The target is DIS3 like exosome 3'-5' exoribonuclease from Euteleostomi, possibly just one domain of it: MLRTEKVLLLRSLQGRSMRVVREHYLRPDVPCGSALFPQPALLFYGKLLSDDVTHYVVPDWKVLQDYLEILEFPELKGLVFMQTACQAMQQQKGRRQHNKLRNLVRDARHDCIVFFNEFQLLSYLPRERGESLEKWQTRSIYNASVWYYNHFSGQMPIVMVTEDEEAVQLFGSETEGVFVISFKNYLDNFWPDLKAAHELLDSILQSRRERESESHENSGKEYPEHLPTEILEAGIKSGLYIQGVLSVNKHRAQVEAFMRFQGTSNKEKGEDQFSLRHSALLYYGGFS

The starting design is a 63-residue, three-helix minibinder: MKSNAEIIADIMLEGNEPEFLSRAEAMLPYHSDRDIDWLKEVARTQVKDEDLREIYLEEINKY

Predicted structure:
């Protein structure tokens, strides 16, 4: 256990900001919540993320805040809600939305968990001088996504979905196997045929535009980079395969190698050759 | 590997009240009723210090 300090910026009733410093505790043994790791006991989990998915999905705080109802669709699996995103949403949306998230996480039929990234020694990042709260939250969620990728020895691609276009540009090419894309691009490329999700997204976006009273849509172009079709490999037997979706800033050769490995893994999926020692080594190798 | 509930129980039994309070608001909302009931039982039966036991139970009972 490492004791450190966390600086909070709180707003008084008069609107002034205050710095509050409090003790913050970090541990190396914060569980990842995935079936990819040895499960010594399921005594108190209720559920684990499936290992029979092609990727894990990490919504940032704004995606979780604004699109929770879409995240409830059962087709969306392998959802990791970072503590940072959950707490940010709770502060913005209040009790009703938080209760929906809590119920989703507690429902054994939904393939999602909360990861307490701010208590994990290797995923916690302190807020930097001059960094806005929102930028720190996004960077923290990205760092936790990188932690997951390394924790699984690169065996599980991580797709962070965010509404922060700057984060897409900044983080989209930093880490092999960690993808940072918008939620719309995620649905368009992974779930093109899930009409109900697209209709709900369109409805939410239309309601937001009408509330903001903008005369036309001048928020950035929705046609950023388009994933080349040759990245989407045929031959994966289930609807759980990755269609080779990468951010437009990722290297093509890495995508092709990933799709090639997916084809090989599909041939072996019936045996479940996951090495408990391999995953445990990455999980504990930092501090155990 | 320990669950999040088992880690909270260990923190209570170590007598580390500051760490318990630091974690409780973030972690306890996402635990099942079974986990919450078990944590209450750990506090009632295994925490020997009466003042710590009352602090832990007061916090856990919010969930």
């Amino acid at each position: 256990m490492l004791r450190t300090e966390k600086v909070l910026l709180l707003r008084s009733l008069q609107g002034r900001s205050m710095r509050v410093v409090r003790e913050h505790y970090l541990r190396p043994d914060v569980p990842c919540g995935s079936a990819l790791f040895p499960q010594p006991a399921l005594l108190f989990y209720g559920k684990l993320l499936s290992d029979d998915v092609t990727h894990y999905v990490v919504p940032d705080w704004k995606v979780l805040q604004d699109y929770l109802e879409i995240l409830e669709f059962p087709e969306l699996k392998g959802l990791v809600f970072m503590q940072t995103a959950c707490q940010a949403m709770q502060q913005q949306k209040g009790r009703r939305q938080h209760n929906k998230l809590r119920n989703l996480v507690r429902d054994a039929r939904h393939d999602c968990i909360v990861f307490f990234n701010e208590f994990q020694l290797l995923s916690y990042l302190p807020r930097e001088r001059g960094e806005s709260l929102e930028k720190w939250q996004t960077r923290s969620i990205y760092n936790a996504s990188v932690w997951y990728y390394n924790h699984f020895s690169g065996q599980m691609p991580i797709v962070m979905v965010t509404e922060d276009e700057e984060a897409v540009q900044l983080f989209g090419s930093e880490t092999e196997g960690v993808f940072v894309i918008s939620f719309k691009n995620y649905l368009d490329n992974f779930w093109p045929d899930l009409k109900a999700a697209h209709e709900l997204l369109d409805s939410i976006l239309q309601s937001r535009r009408e509330r903001e009273s903008e005369s036309h849509e001048n928020s950035g172009k929705e046609y950023p980079e388009h994933l080349p079709t040759e990245i989407l490999e045929a031959g994966i037997k289930s609807g759980l395969y990755i269609q080779g979706v990468l951010s437009v800033n990722k290297h093509r050769a890495q995508v092709e190698a990933f799709m090639r490995f997916q084809g090989t893994s599909n041939k072996e999926k019936g045996e479940d050759q996951f090495s408990l020692r391999h995953s445990a080594l990455l999980y504990y190798g930092g501090f155990s | 590997m320990k669950s999040n509930a088992e880690i909270i129980a260990d923190i209570m039994l170590e007598g580390n009240e500051p760490e318990f309070l630091s974690r409780a608001e973030a972690m306890l909302p996402y635990h099942s009723d079974r986990d919450i009931d078990w944590l209450k039982e750990v506090a009632r039966t295994q925490v020997k210090d009466e003042d710590l036991r009352e602090i832990y139970l007061e916090e856990i009972n919010k969930y």

The site combines a strand and loop region (target Tyr25, Arg27, Asp29, Pro31), a loop around Leu43 to Tyr45, two phenylalanines (Phe116, Phe119) and a helix running from His98 to Arg106. Every structure and outcome here comes from computational prediction, and none is measured. Each mutant is compared with the parent sequence, meaning the best design up to that point. Mutations are always in the binder.

## Arg34 to Ile

Binder Arg34, in helix 3, only grazes target Leu43. With Arg34 to Ile, the binder is expected to bind less tightly, so the parent stays. The isoleucine finds no steady partner, and binder Ser3 loses contact with target Tyr45. A branched hydrophobic group may be a poor fit for this peripheral spot.

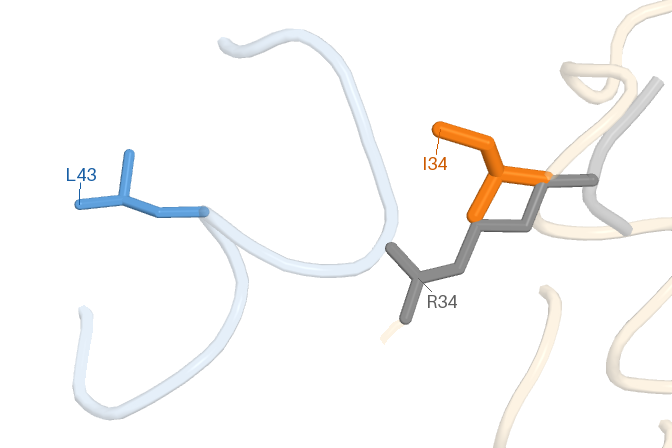
Arg34 to Ile beside target Leu43, with the old side chain gray, the new one orange and target residues blue. Dashes in these pictures mark polar contacts in a single prediction; the text goes by what most predictions agree on, which may be fewer bonds.

## Tyr30 to Ser

Binder Tyr30, in helix 2, rests against target Cys86, Leu101, Arg102, Val105, Val114 and Phe116, and hydrogen-bonds to His98. The mutant is predicted to engage the target far less tightly than the parent and is dropped. It cannot be placed on the target with confidence. Serine is probably much too small to fill this largely hydrophobic pocket.

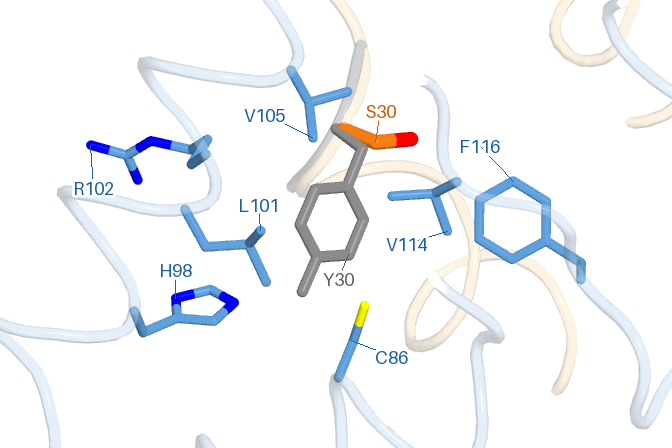
Tyr30 to Ser, overlaid on the parent's pose, with target Cys86, His98, Leu101, Arg102, Val105, Val114 and Phe116.

## His31 to Gln

Binder His31, in the loop after helix 2, just brushes target Arg106. The computed comparison puts the mutant ahead, and it becomes the parent sequence. Gln31 makes a backbone hydrogen bond with target Arg106, which plausibly secures the loop. That apparently outweighs losing the binder's Ser3 contact with target Tyr45 and its Tyr30 hydrogen bond to target His98.

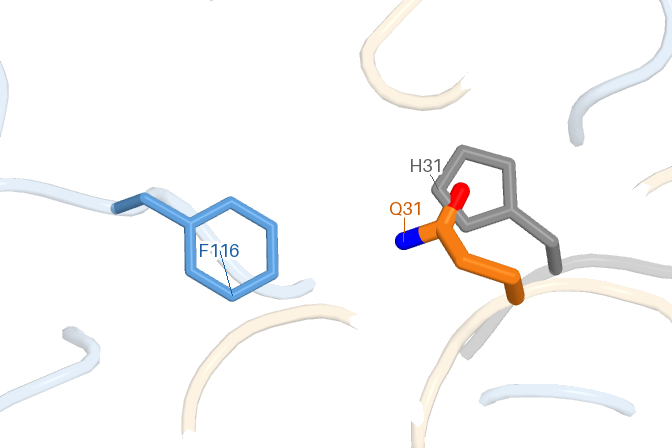
His31 to Gln, shown with target Phe116.

## Asn4 to Phe

Binder Asn4, in helix 1, lies against target Pro31 and Phe116. The sequence containing Phe4 binds far more loosely in the prediction and is not kept. The ring touches the same two residues, so the contacts alone don't explain the drop. It may be too bulky, or the polar amide may matter.

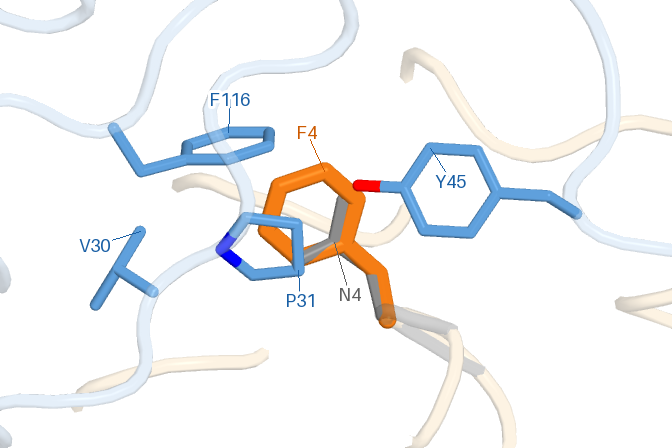
Asn4 to Phe, with the parent overlaid on the mutant's pose, near target Val30, Pro31, Tyr45 and Phe116.

## Asn16 to Trp

Binder Asn16, in the loop before helix 2, makes glancing contact with target Met1 and Tyr25. With this mutation, the binder is expected to bind less tightly, and the parent stands.

Trp16 stacks against and hydrogen-bonds to target Tyr25, while binder Ile7 gains contacts with target Arg27 and Asp29. However, binder Pro18 leaves target Tyr25, Ala26 leaves target Gln83, and Glu19 loses its salt bridge to target Arg27. The large indole seems to win its contacts by disturbing helix 2.

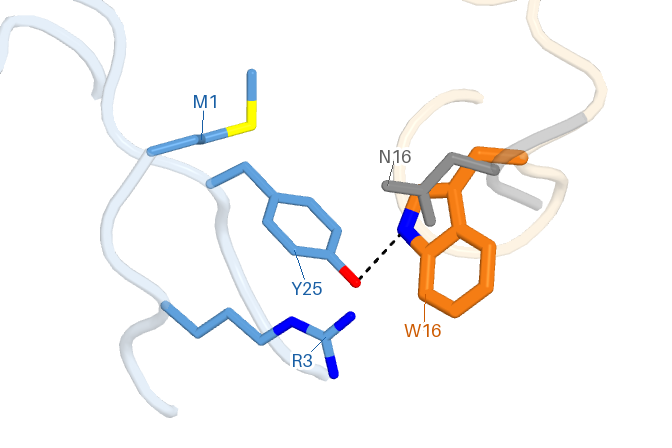
Asn16 to Trp with target Met1, Arg3 and Tyr25.

## Met27 to Ile

Binder Met27, in helix 2, sits on target Phe116 and Phe119. The mutant is predicted to engage the target about as tightly as the parent, so Met27 stays. Isoleucine covers both rings too, although binder Ala26 loses target Gln83. Either hydrophobic shape appears to suit this aromatic surface.

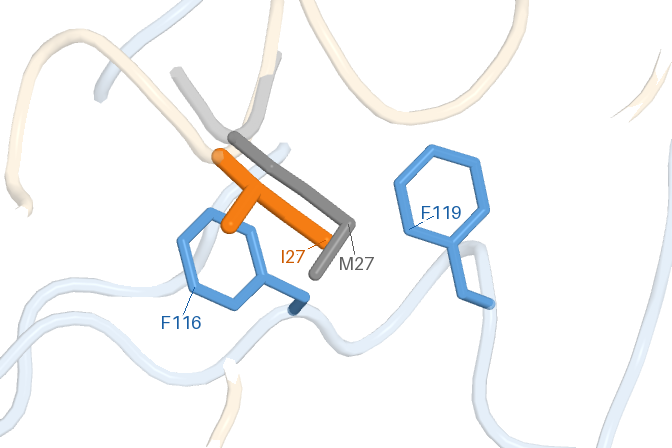
Met27 to Ile against target Phe116 and Phe119.

## Glu6 to Ala

Binder Glu6, in helix 1, has no consistent contact with the target. The computed comparison shows mutant and parent roughly level, and the parent is retained. Alanine has no steady partner either, so the acid probably contributes little in this parent.

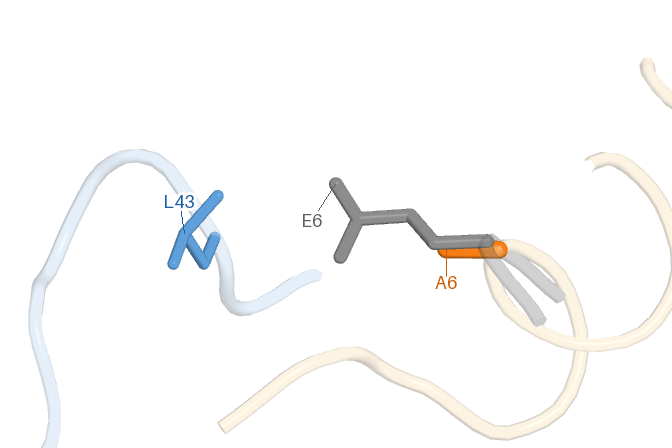
Glu6 to Ala near target Leu43.

## Asn4 to Ile

This mutation again replaces the binder asparagine that touches target Pro31 and Phe116. The sequence containing Ile4 is modelled as binding more loosely and is set aside. Isoleucine keeps both partners and binder Pro29 gains target Arg102, but binder Pro18 and Ala26 lose target Tyr25 and Gln83, respectively. Both hydrophobic replacements fare poorly, the larger one more so, suggesting a preference for something small or polar.

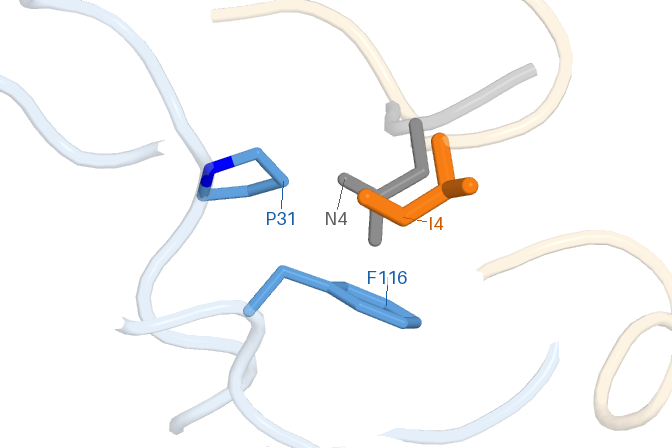
Asn4 to Ile beside target Pro31 and Phe116.

## Tyr30 to Asn

In the current parent, binder Tyr30 contacts target Cys86, Leu101, Arg102, Val105, Val114 and Phe116. With Tyr30 to Asn, the binder is expected to bind much less tightly, so the tyrosine stays. No reliable binding arrangement emerges. Like serine, a short polar amide presumably cannot replace the ring's broad nonpolar surface.

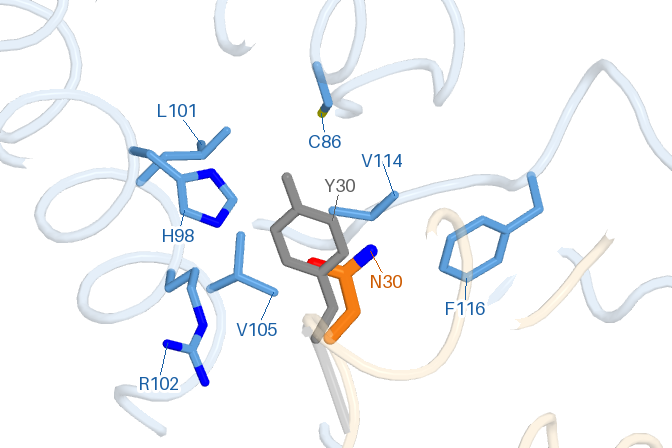
Tyr30 to Asn, overlaid on the parent's pose, with target Cys86, His98, Leu101, Arg102, Val105, Val114 and Phe116.

## Arg23 to Tyr

Binder Arg23, in helix 2, hydrogen-bonds to the backbone of target Tyr25 and lies against target Phe119 and Arg27, putting two positive charges close together. The mutant is predicted to engage the target far more tightly than the parent and takes its place.

Tyr23 preserves the hydrogen bond and both contacts, and adds packing against target Tyr25. The likely explanation is that a neutral ring removes the repulsion while suiting its aromatic and arginine neighbors. Elsewhere, binder Ile7 and Ile11 pick up target Val30 and Arg27, respectively. Binder Ala26 loses target Gln83, and binder Asp10 comes close to the similarly charged target Asp29.

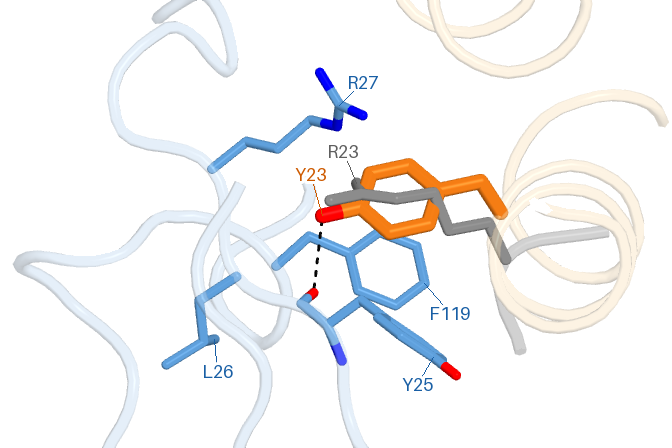
Arg23 to Tyr among target Tyr25, Leu26, Arg27 and Phe119.

## Arg34 to Gln

In the new parent, binder Arg34 leans on target Tyr45. The computed comparison is essentially a tie, so the parent is unchanged. Glutamine keeps the Tyr45 contact, which suggests that a positive charge is unnecessary here.

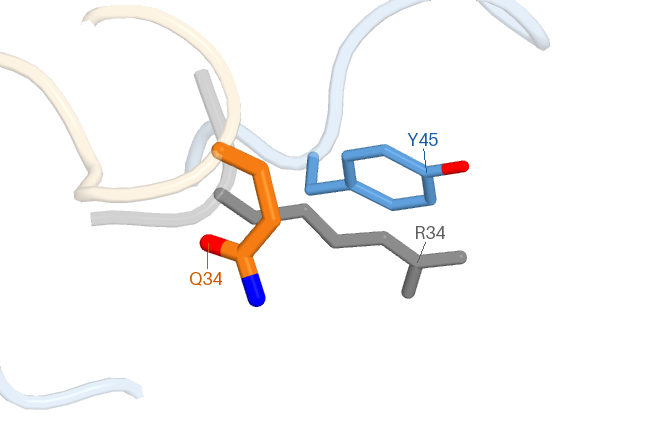
Arg34 to Gln beside target Tyr45.

## Arg34 to Lys

Lysine now replaces the binder arginine that touches target Tyr45. The sequence containing Lys34 binds with about the same predicted tightness and is not adopted. Its side chain rests on target Phe44 instead. Long polar residues seem interchangeable here, unlike isoleucine, though that was tried in an earlier parent.

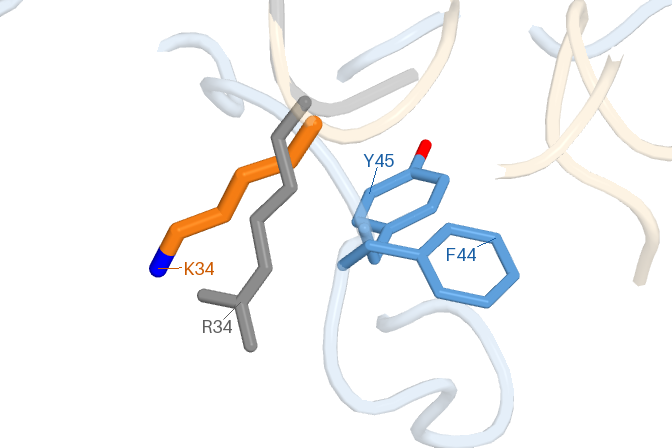
Arg34 to Lys with target Phe44 and Tyr45.

## Asp33 to Ala

Binder Asp33, in helix 3, forms a salt bridge with target Arg106. With Asp33 to Ala, the binder is expected to bind about as tightly, and the parent remains. Alanine only skims Arg106. The bridge may be worth little because water competes for both charges, as is common at protein surfaces.

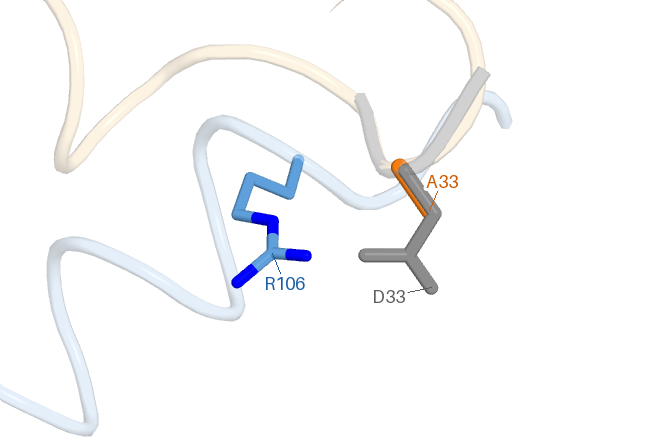
Asp33 to Ala beside target Arg106.

## Tyr30 to Arg

Binder Tyr30 now nestles among target Leu101, Arg102, Val105, Val114 and Phe116. The mutant is predicted to engage the target far less tightly than the parent and is discarded. Its position on the target is again uncertain. Arginine is long, but it would bring a positive charge into a hydrophobic pocket next to target Arg102. Together with serine and asparagine, this points to a need for nonpolar bulk.

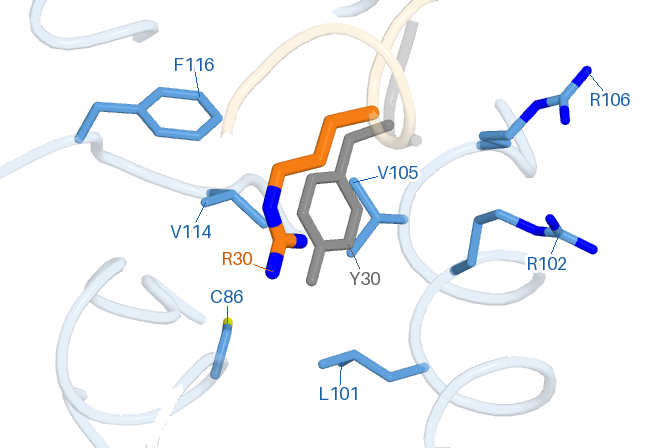
Tyr30 to Arg, overlaid on the parent's pose, with target Cys86, Leu101, Arg102, Val105, Arg106, Val114 and Phe116.

## What this target wants

The best design carries His31 to Gln and Arg23 to Tyr. It is predicted to bind far better than the start, with a confidently modelled interface.

Final sequence: MKSNAEIIADIMLEGNEPEFLSYAEAMLPYQSDRDIDWLKEVARTQVKDEDLREIYLEEINKY

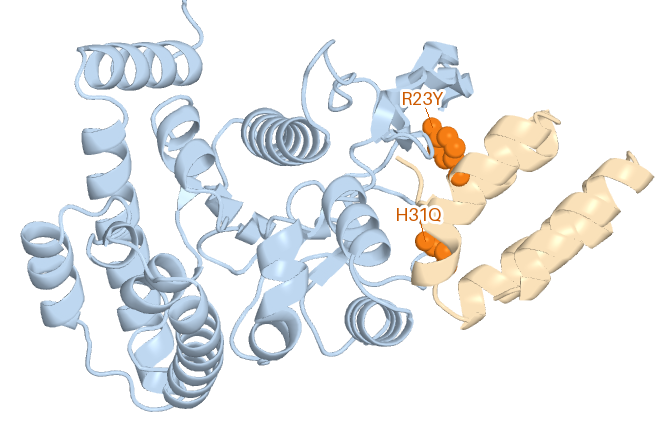
The final complex, with the target pale blue, the binder pale orange and the side chains that differ from the start as orange spheres.

The predictions favor an interface built on two tyrosines in binder helix 2. Tyr30 fills the pocket around target Leu101, Val105, Val114 and Phe116, while Tyr23 meets target Tyr25, Arg27 and Phe119. Between them, binder position 27 accepts methionine or isoleucine against the target's phenylalanines. Just beyond, glutamine is preferred to histidine at binder position 31, by target Arg106.

Around that core, the models favor asparagine at binder positions 4 and 16 and a long polar residue at 34, while the acids at 6 and 33 look dispensable. Binder Glu14 and Glu19 pair with target Arg27, though neither is tested directly. The predictions argue against small polar or positively charged residues at binder position 30, arginine at 23, bulky hydrophobic residues at 4, tryptophan at 16 and isoleucine at 34.